Minibinder mutations against a DUF2493 domain-containing protein

A methionine projecting from a helix was the landmark of the site on the target, a DUF2493 domain-containing protein. The binder was a three-helix minibinder of 63 residues. All structures and effects on binding described here were computed, not measured.

Target sequence: MQKKRREKAVKLAIVGSRTMGEEFYELLEKNVPNGVTTILSGGAKGADSLARRVAQERKIPLEEILPNYKIFGKMAPIVRNREIVQKADLVLCLWDGASPGTRNVIALCMELNKPFQLLEPEL

Starting binder sequence: SRIRRLRRRLERILREYGDSEEARENAEWILGVGREFPHVSEDRLVRVYRSAARILERLRRRQ

A model of the two together, with the target as the first chain:
């Protein structure tokens, strides 16, 4: 039964600014490729809530990677962002042009040569 | 070149957003990614510069 072999795991990180509200859902959803087996997110609000909604609507497992302040203190968001980028096969970024956290993720994708797409809001 | 045109577009955004420290800061950061990450391909830099310019331009229109 060759067609029933386990499909290759494809991890999509969805990251972005806390200011990305529900009006950006359609932009995000139409850019999610076929074949994603896990969605990774940071577990916060904004873009991370949109990631949660995409996972629910497409019935894709969601893995939320939370900052560990007990271990890493004020570096916890940066360590968490590196873990997300390292785990992902592709990163979709919803950036409001201001968020330093999302800027950090873009920088990590550049540093680690990780495939990513910076999504452009429609106006 | 394409990179030069996109960098000039970002430089114009920087001049036009003189009273918005956040937008200026982000445009300055993006202008530097080619120097900070020299291993990144030209195609990738073009996409990053283009997307960033469009995002920052749209950020101003919402104010």
């Amino acid at each position: 039964m060759q067609k029933k072999r386990r499909e290759k795991a494809v991890k999509l990180a969805i990251v972005g600014s806390r200011t990305m509200g529900e009006e950006f859902y359609e932009l995000l959803e139409k850019n999610v490729p076929n074949g994603v087996t896990t969605i990774l997110s940071g577990g916060a609000k904004g873009a991370d809530s949109l990631a949660r909604r995409v996972a629910q609507e497409r019935k894709i497992p969601l893995e939320e990677i939370l900052p560990n302040y007990k271990i890493f203190g004020k570096m916890a968001p940066i360590v968490r962002n590196r873990e997300i980028v390292q785990k992902a096969d592709l990163v979709l970024c919803l950036w409001d042009g201001a968020s330093p956290g999302t800027r950090n993720v873009i920088a990590l994708c550049m540093e680690l040569n990780k495939p990513f797409q910076l999504l452009e809001p429609e106006l | 070149s394409r990179i030069r045109r996109l960098r000039r577009r970002l430089e114009r955004i920087l001049r036009e957003y003189g009273d918005s420290e956040e937008a200026r800061e982000n445009a300055e950061w993006i202008l530097g990614v080619g120097r900070e990450f020299p291993h990144v391909s030209e195609d990738r830099l073009v996409r990053v510069y283009r997307s960033a310019a469009r995002i920052l331009e749209r950020l101003r229109r919402r104010q």

In the starting model, the binder's second helix lay along target Trp95, Gly97, Ala98, Arg103, Ile106 and Ala107. The following loop wrapped around target Met110 and Glu111, and the third helix crossed target Phe116 and Leu118 to reach the tail, Glu120 to Leu123. Each mutant was made from and compared with the baseline, meaning the best design up to that point.

1. Introduced into the baseline, Arg58→Ala produced essentially no change in predicted binding. In the binder's third helix, Arg58 had formed a salt bridge with target Glu120, hydrogen-bonded to the Pro121 backbone and rested against Pro121 and Leu123. Alanine kept only the Leu123 contact, which suggested that the arginine's polar bonds brought little net benefit. The baseline stayed as it was.

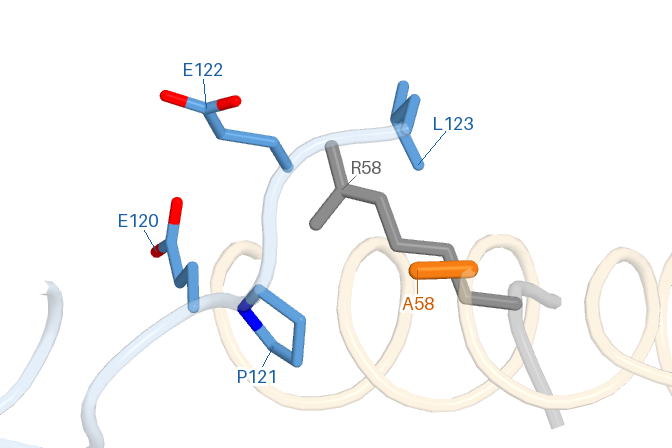
Arg58→Ala, with the old side chain in gray, the new one in orange, and target Glu120, Pro121, Glu122 and Leu123 in blue. The close-ups each come from a single predicted structure, whose polar contacts are dashed; the text counts only contacts that most of the models share.

2. As far as predicted binding went, Arg44→Asn was detrimental. From the third helix, Arg44 had lain against target Met110, Asn113 and Phe116 and hydrogen-bonded to Asn113 and the Lys114 backbone. Asparagine may have been too short to do the same, but the mutant could not be placed reliably on the target. It was not kept.

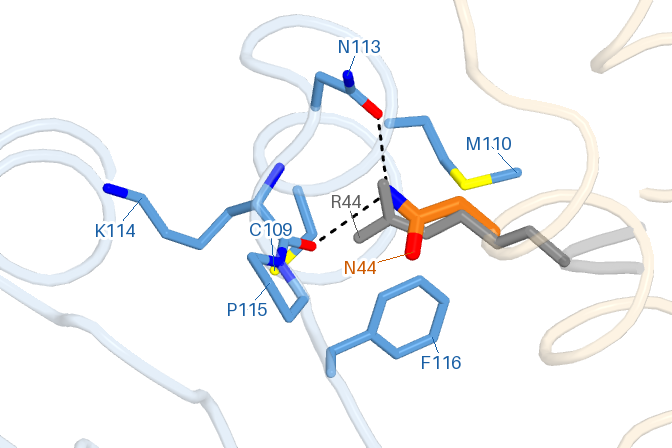
Arg44→Asn beside target Met110, Asn113, Lys114 and Phe116.

3. For Trp29→Gln with Val40→Thr, predicted affinity showed a steep decline from the baseline. Trp29, in the second helix, had covered target Arg103, Ile106 and Ala107, while Val40, in the loop, had touched target Met110. Both mutations put polar groups where nonpolar packing had been, a plausible cost. The mutant's pose was uncertain, neither mutation could be blamed individually, and both were dropped.

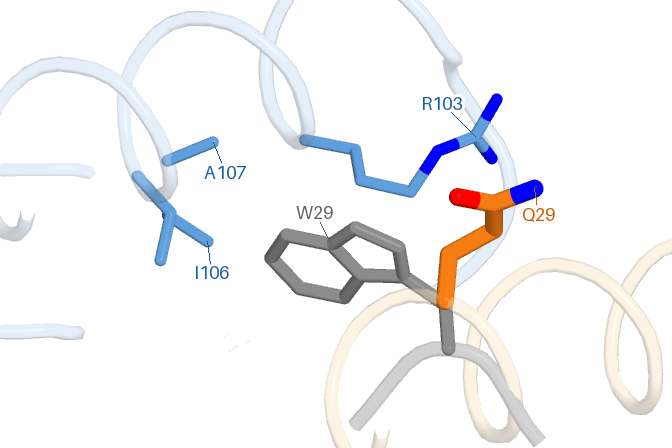
Trp29→Gln beside target Arg103, Ile106 and Ala107.

4. The Val40→Tyr form of the binder was predicted to grip the target far more tightly. Valine had reached only target Met110, whereas tyrosine also met Asn113 and Phe116 and hydrogen-bonded to the Lys114 backbone. Binder Arg44 gave up its contacts with target Lys114 and Phe116 and settled against Pro115. A large ring with a polar tip apparently suited this mix of hydrophobic side chains and exposed backbone. This mutant became the baseline.

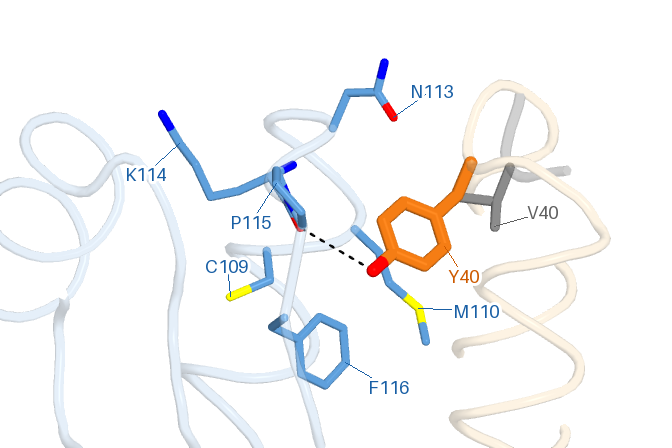
Val40→Tyr beside target Met110, Asn113, Lys114 and Phe116.

5. Introduced into the baseline, Arg58→Trp produced a gain in computed binding. In that baseline, arginine had made salt bridges with target Glu120 and Glu122 and hydrogen bonds to the tail's backbone. Tryptophan instead nestled against target Phe24, Pro121 and Leu123. Since alanine had been neutral here, the gain probably came from covering this hydrophobic patch more than from removing the charge. The mutation was carried forward.

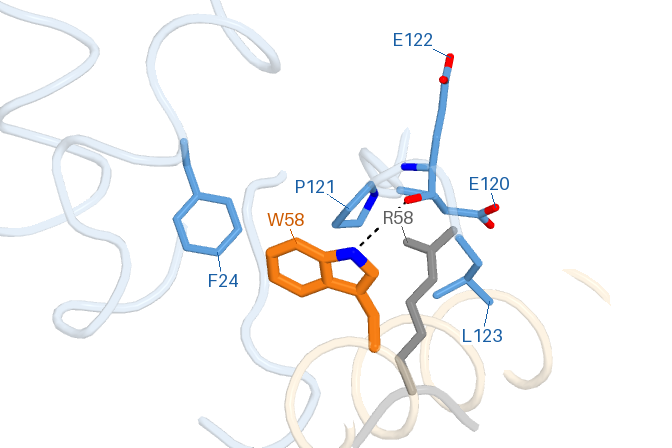
Arg58→Trp beside target Phe24 and Glu120 through Leu123.

6. As far as modelled binding went, Glu22→Arg with Trp29→Phe was beneficial. Both lay in the second helix. Glu22 had only grazed target Gly97 and Ala98, while arginine rested on Ala98. Phenylalanine kept the tryptophan's contacts with target Arg103 and Ile106 and restored one with Ala107, and binder Val33 and Phe37 regained contact with target Met110. The smaller ring may have let the helix seat better, but neither mutation was tested alone. Both entered the baseline.

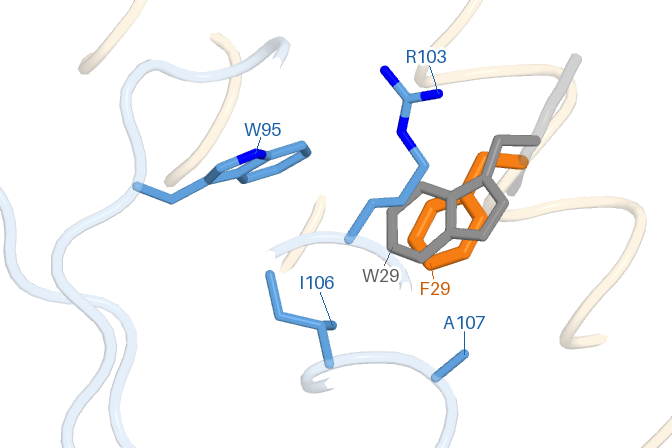
Trp29→Phe beside target Trp95, Arg103, Ile106 and Ala107.

7. For Gly34→Pro, predicted affinity fell far below the baseline. Gly34 had made no lasting contact with the target, and the mutant gave no dependable pose. Proline lacks the amide hydrogen that helical bonding requires, so it probably distorted the second helix next to binder Val33, which faced target Met110. Glycine was retained.

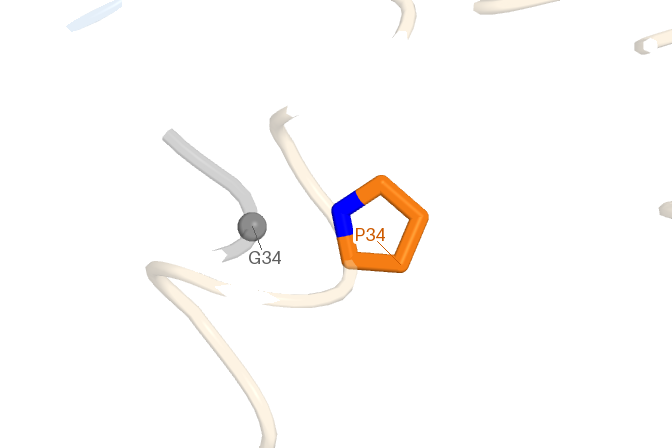
Gly34→Pro, with no target residue near enough to be drawn.

8. The His39→Tyr form was predicted to hold the target much less tightly. From the binder's loop, histidine had hydrogen-bonded to the backbone of target Met110 and Glu111 and leaned on Glu111. Tyrosine found no stable contact, and binder Phe37 lost touch with target Met110. The compact imidazole seemed to place a hydrogen-bonding group at the end of the target helix in a way the longer phenol could not. Histidine stayed.

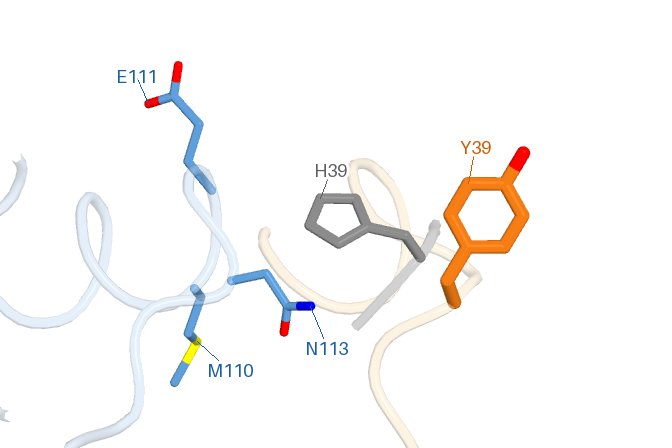
His39→Tyr beside target Met110, Glu111 and Asn113.

9. Introduced into the baseline, Leu59→Val produced a large loss in predicted binding. Leucine, late in the third helix, had sat against target Asp96, which valine scarcely reached. Valine is shorter and, being β-branched, less comfortable in a helix. Both properties may have mattered, since the contact change alone seemed small for such a loss. The mutation was discarded.

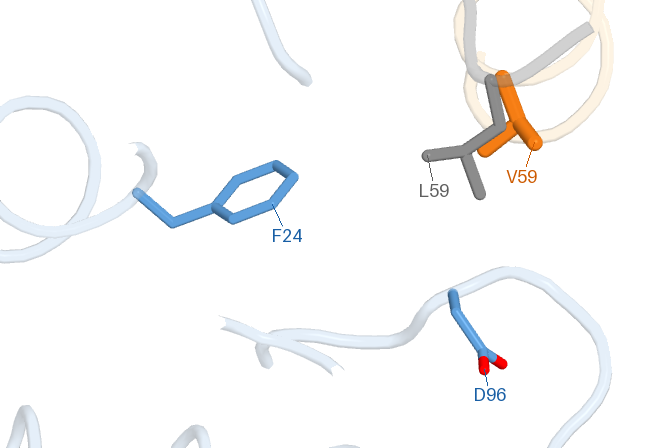
Leu59→Val beside target Phe24 and Asp96.

10. In terms of computed binding, Arg2→Glu with Ser20→Asn was detrimental. Neither position 2, in the first helix, nor position 20, in the loop after it, engaged the target before or after mutation. Elsewhere, some hydrogen bonds appeared, while binder Val48, Ala52 and Ile55 lost contact with target Met110, Trp95 and Asp96, respectively. Any effect was presumably indirect, and the pair was not kept.

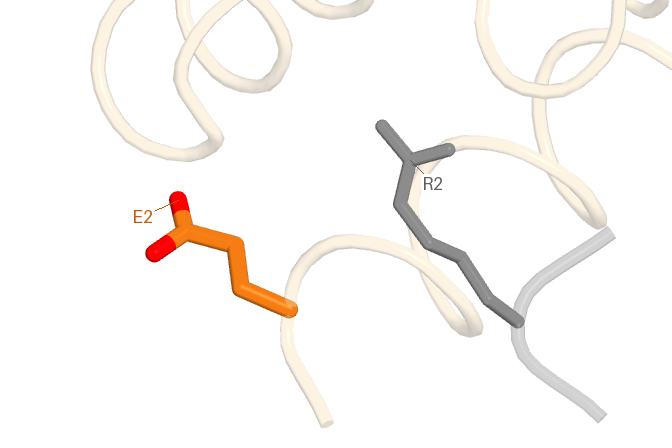
Arg2→Glu, with the old binder laid onto the new pose and no target residue near enough to be drawn.

11. For Glu36→Leu with Leu56→Phe, expected affinity declined sharply from the baseline. Position 36, in the second helix, had no persistent target contact with either side chain. In the third helix, Leu56 had lain on target Gly97, and phenylalanine extended to Ala98 as well. However, binder His39 lost its hydrogen bond to the target Glu111 backbone, and binder Arg44 lost its bond to target Asn113. Those losses may have outweighed the added packing, though either mutation could have caused them. Both were dropped.

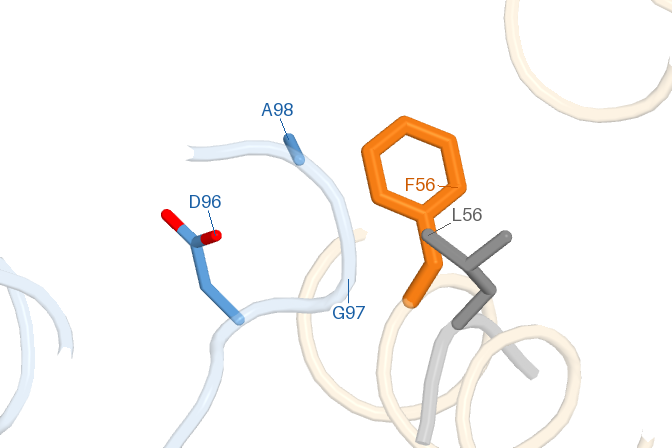
Leu56→Phe beside target Asp96, Gly97 and Ala98.

12. The form carrying Leu45→Ile and Ala52→Ser was predicted to grip the target far less tightly. Both lay in the third helix. Isoleucine lost the leucine's faint contact with target Met110, and serine, like alanine, sat against target Trp95. The hydrogen bonds from binder His39 to target Glu111 and from binder Arg44 to target Asn113 again disappeared. A hydroxyl against an aromatic ring or a β-branch in the helix could each have been costly. The baseline was unchanged.

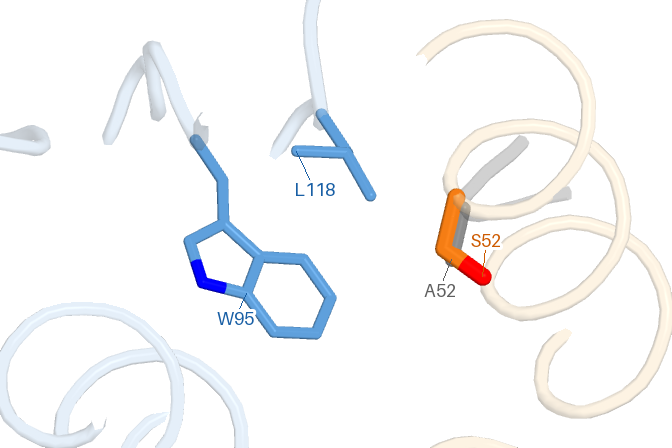
Ala52→Ser beside target Trp95 and Leu118.

13. Introduced into the baseline, Arg54→Leu produced a large loss in modelled binding. Arg54, in the third helix, had formed a salt bridge with target Glu120, which leucine cannot do. With binder Arg58 already replaced, this may have left the glutamate without a positive partner, although there was no trustworthy pose to confirm it. Arginine was retained.

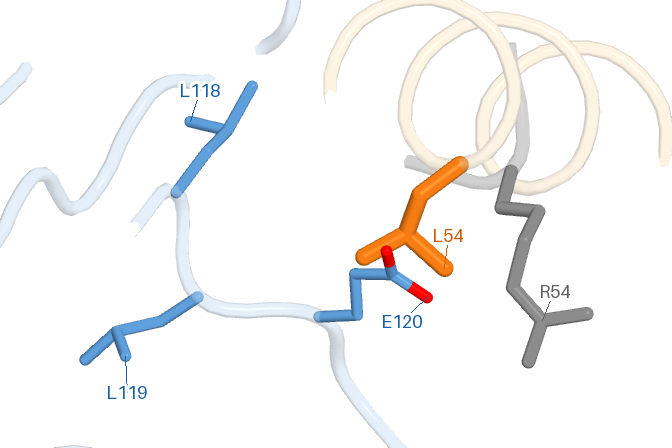
Arg54→Leu, with the mutant laid onto the earlier design's pose, beside target Leu118, Leu119 and Glu120.

14. As far as predicted binding went, Val33→Ala was detrimental. Valine had reached from the second helix to target Met110, whereas alanine touched Ala107 instead. Binder Phe29 also lost contact with target Ile106, among other shifts. The valine's extra bulk probably helped fill the space beside the methionine, and it stayed in the baseline.

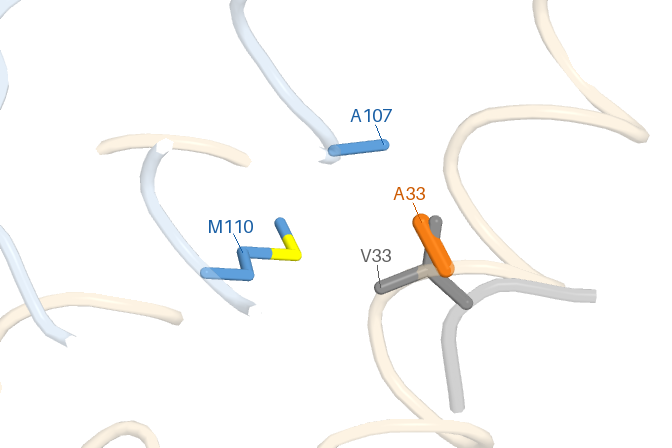
Val33→Ala beside target Ala107 and Met110.

15. For Ser20→Asn alone, computed affinity declined from the baseline. Neither side chain at this loop position held on to the target, so the contacts did not explain the result. The mutation could have accounted for the loss in mutant 10, leaving the effect of Arg2→Glu unknown. Serine was kept.

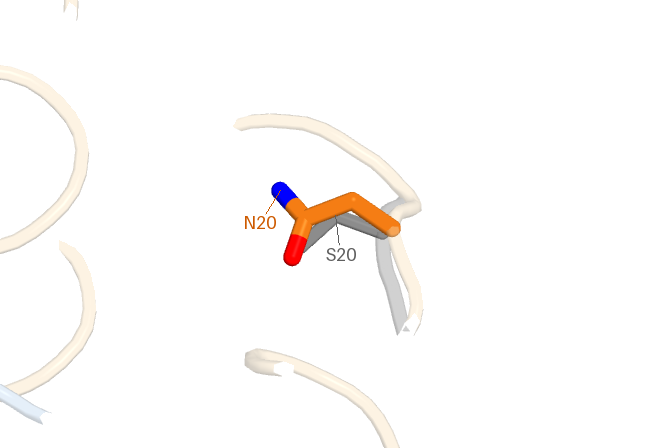
Ser20→Asn, with no target residue near enough to be drawn.

16. The form carrying Arg22→Met and Leu56→Phe was predicted to hold the target less tightly. Methionine kept the arginine's contact with target Ala98, and phenylalanine touched target Trp95 as well as Gly97. Binder Glu25 gained a salt bridge with target Arg103, but binder Ala52 came away from target Trp95, and binder Ile55 and Leu59 from target Asp96. The ring may have crowded its neighbours, although Leu56→Phe was never tested alone. Neither mutation was adopted.

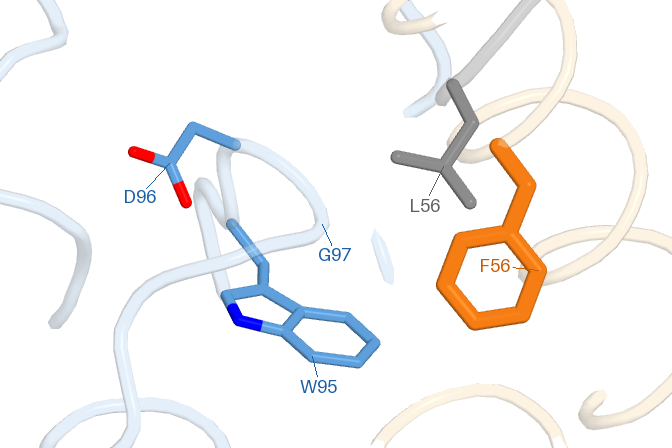
Leu56→Phe beside target Trp95, Asp96 and Gly97.

The best design overall was mutant 6, which carried Glu22→Arg, Trp29→Phe, Val40→Tyr and Arg58→Trp. It was predicted to bind far better than the starting design, and its interface was modelled with confidence.

Final binder sequence: SRIRRLRRRLERILREYGDSERARENAEFILGVGREFPHYSEDRLVRVYRSAARILEWLRRRQ

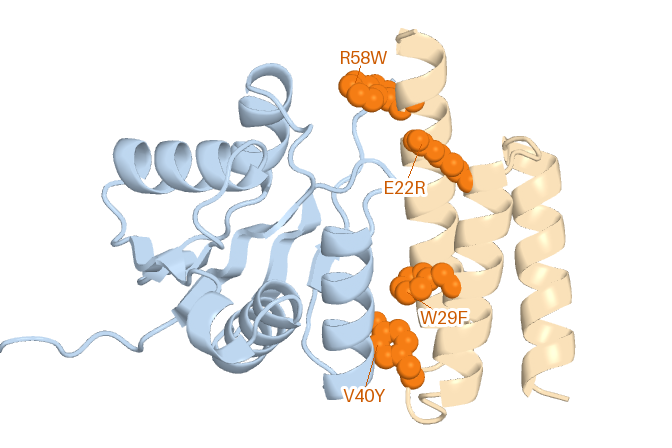
The final complex, with the target in pale blue, the binder in pale orange and side chains that differ from the start as orange spheres.

The predictions favored large aromatic side chains at both ends of the site: tryptophan at binder position 58 against target Phe24, Pro121 and Leu123, and tyrosine at position 40 against target Met110, the only one of its contacts that persisted in the final model. Binder Val33, Phe37 and Val48 completed the hydrophobic surround of that methionine. Binder Phe29, over target Arg103, Ile106 and Ala107, and binder Arg22, on target Ala98, were favored as a pair.

Among polar side chains, the predictions favored binder His39 for the backbone of target Met110 and Glu111, Arg44 for target Asn113, and Arg54 for target Glu120. Binder Asn26 and Ser51 also made hydrogen bonds but were never varied. The changes to avoid were replacing His39, Arg44 or Arg54, shortening Val33 or Leu59, and introducing proline at 34 or asparagine at 20. On the weaker evidence of paired mutations, the predictions also favored keeping a ring at 29, a small nonpolar residue at 52 against target Trp95, and leucine rather than phenylalanine at 56 against target Gly97.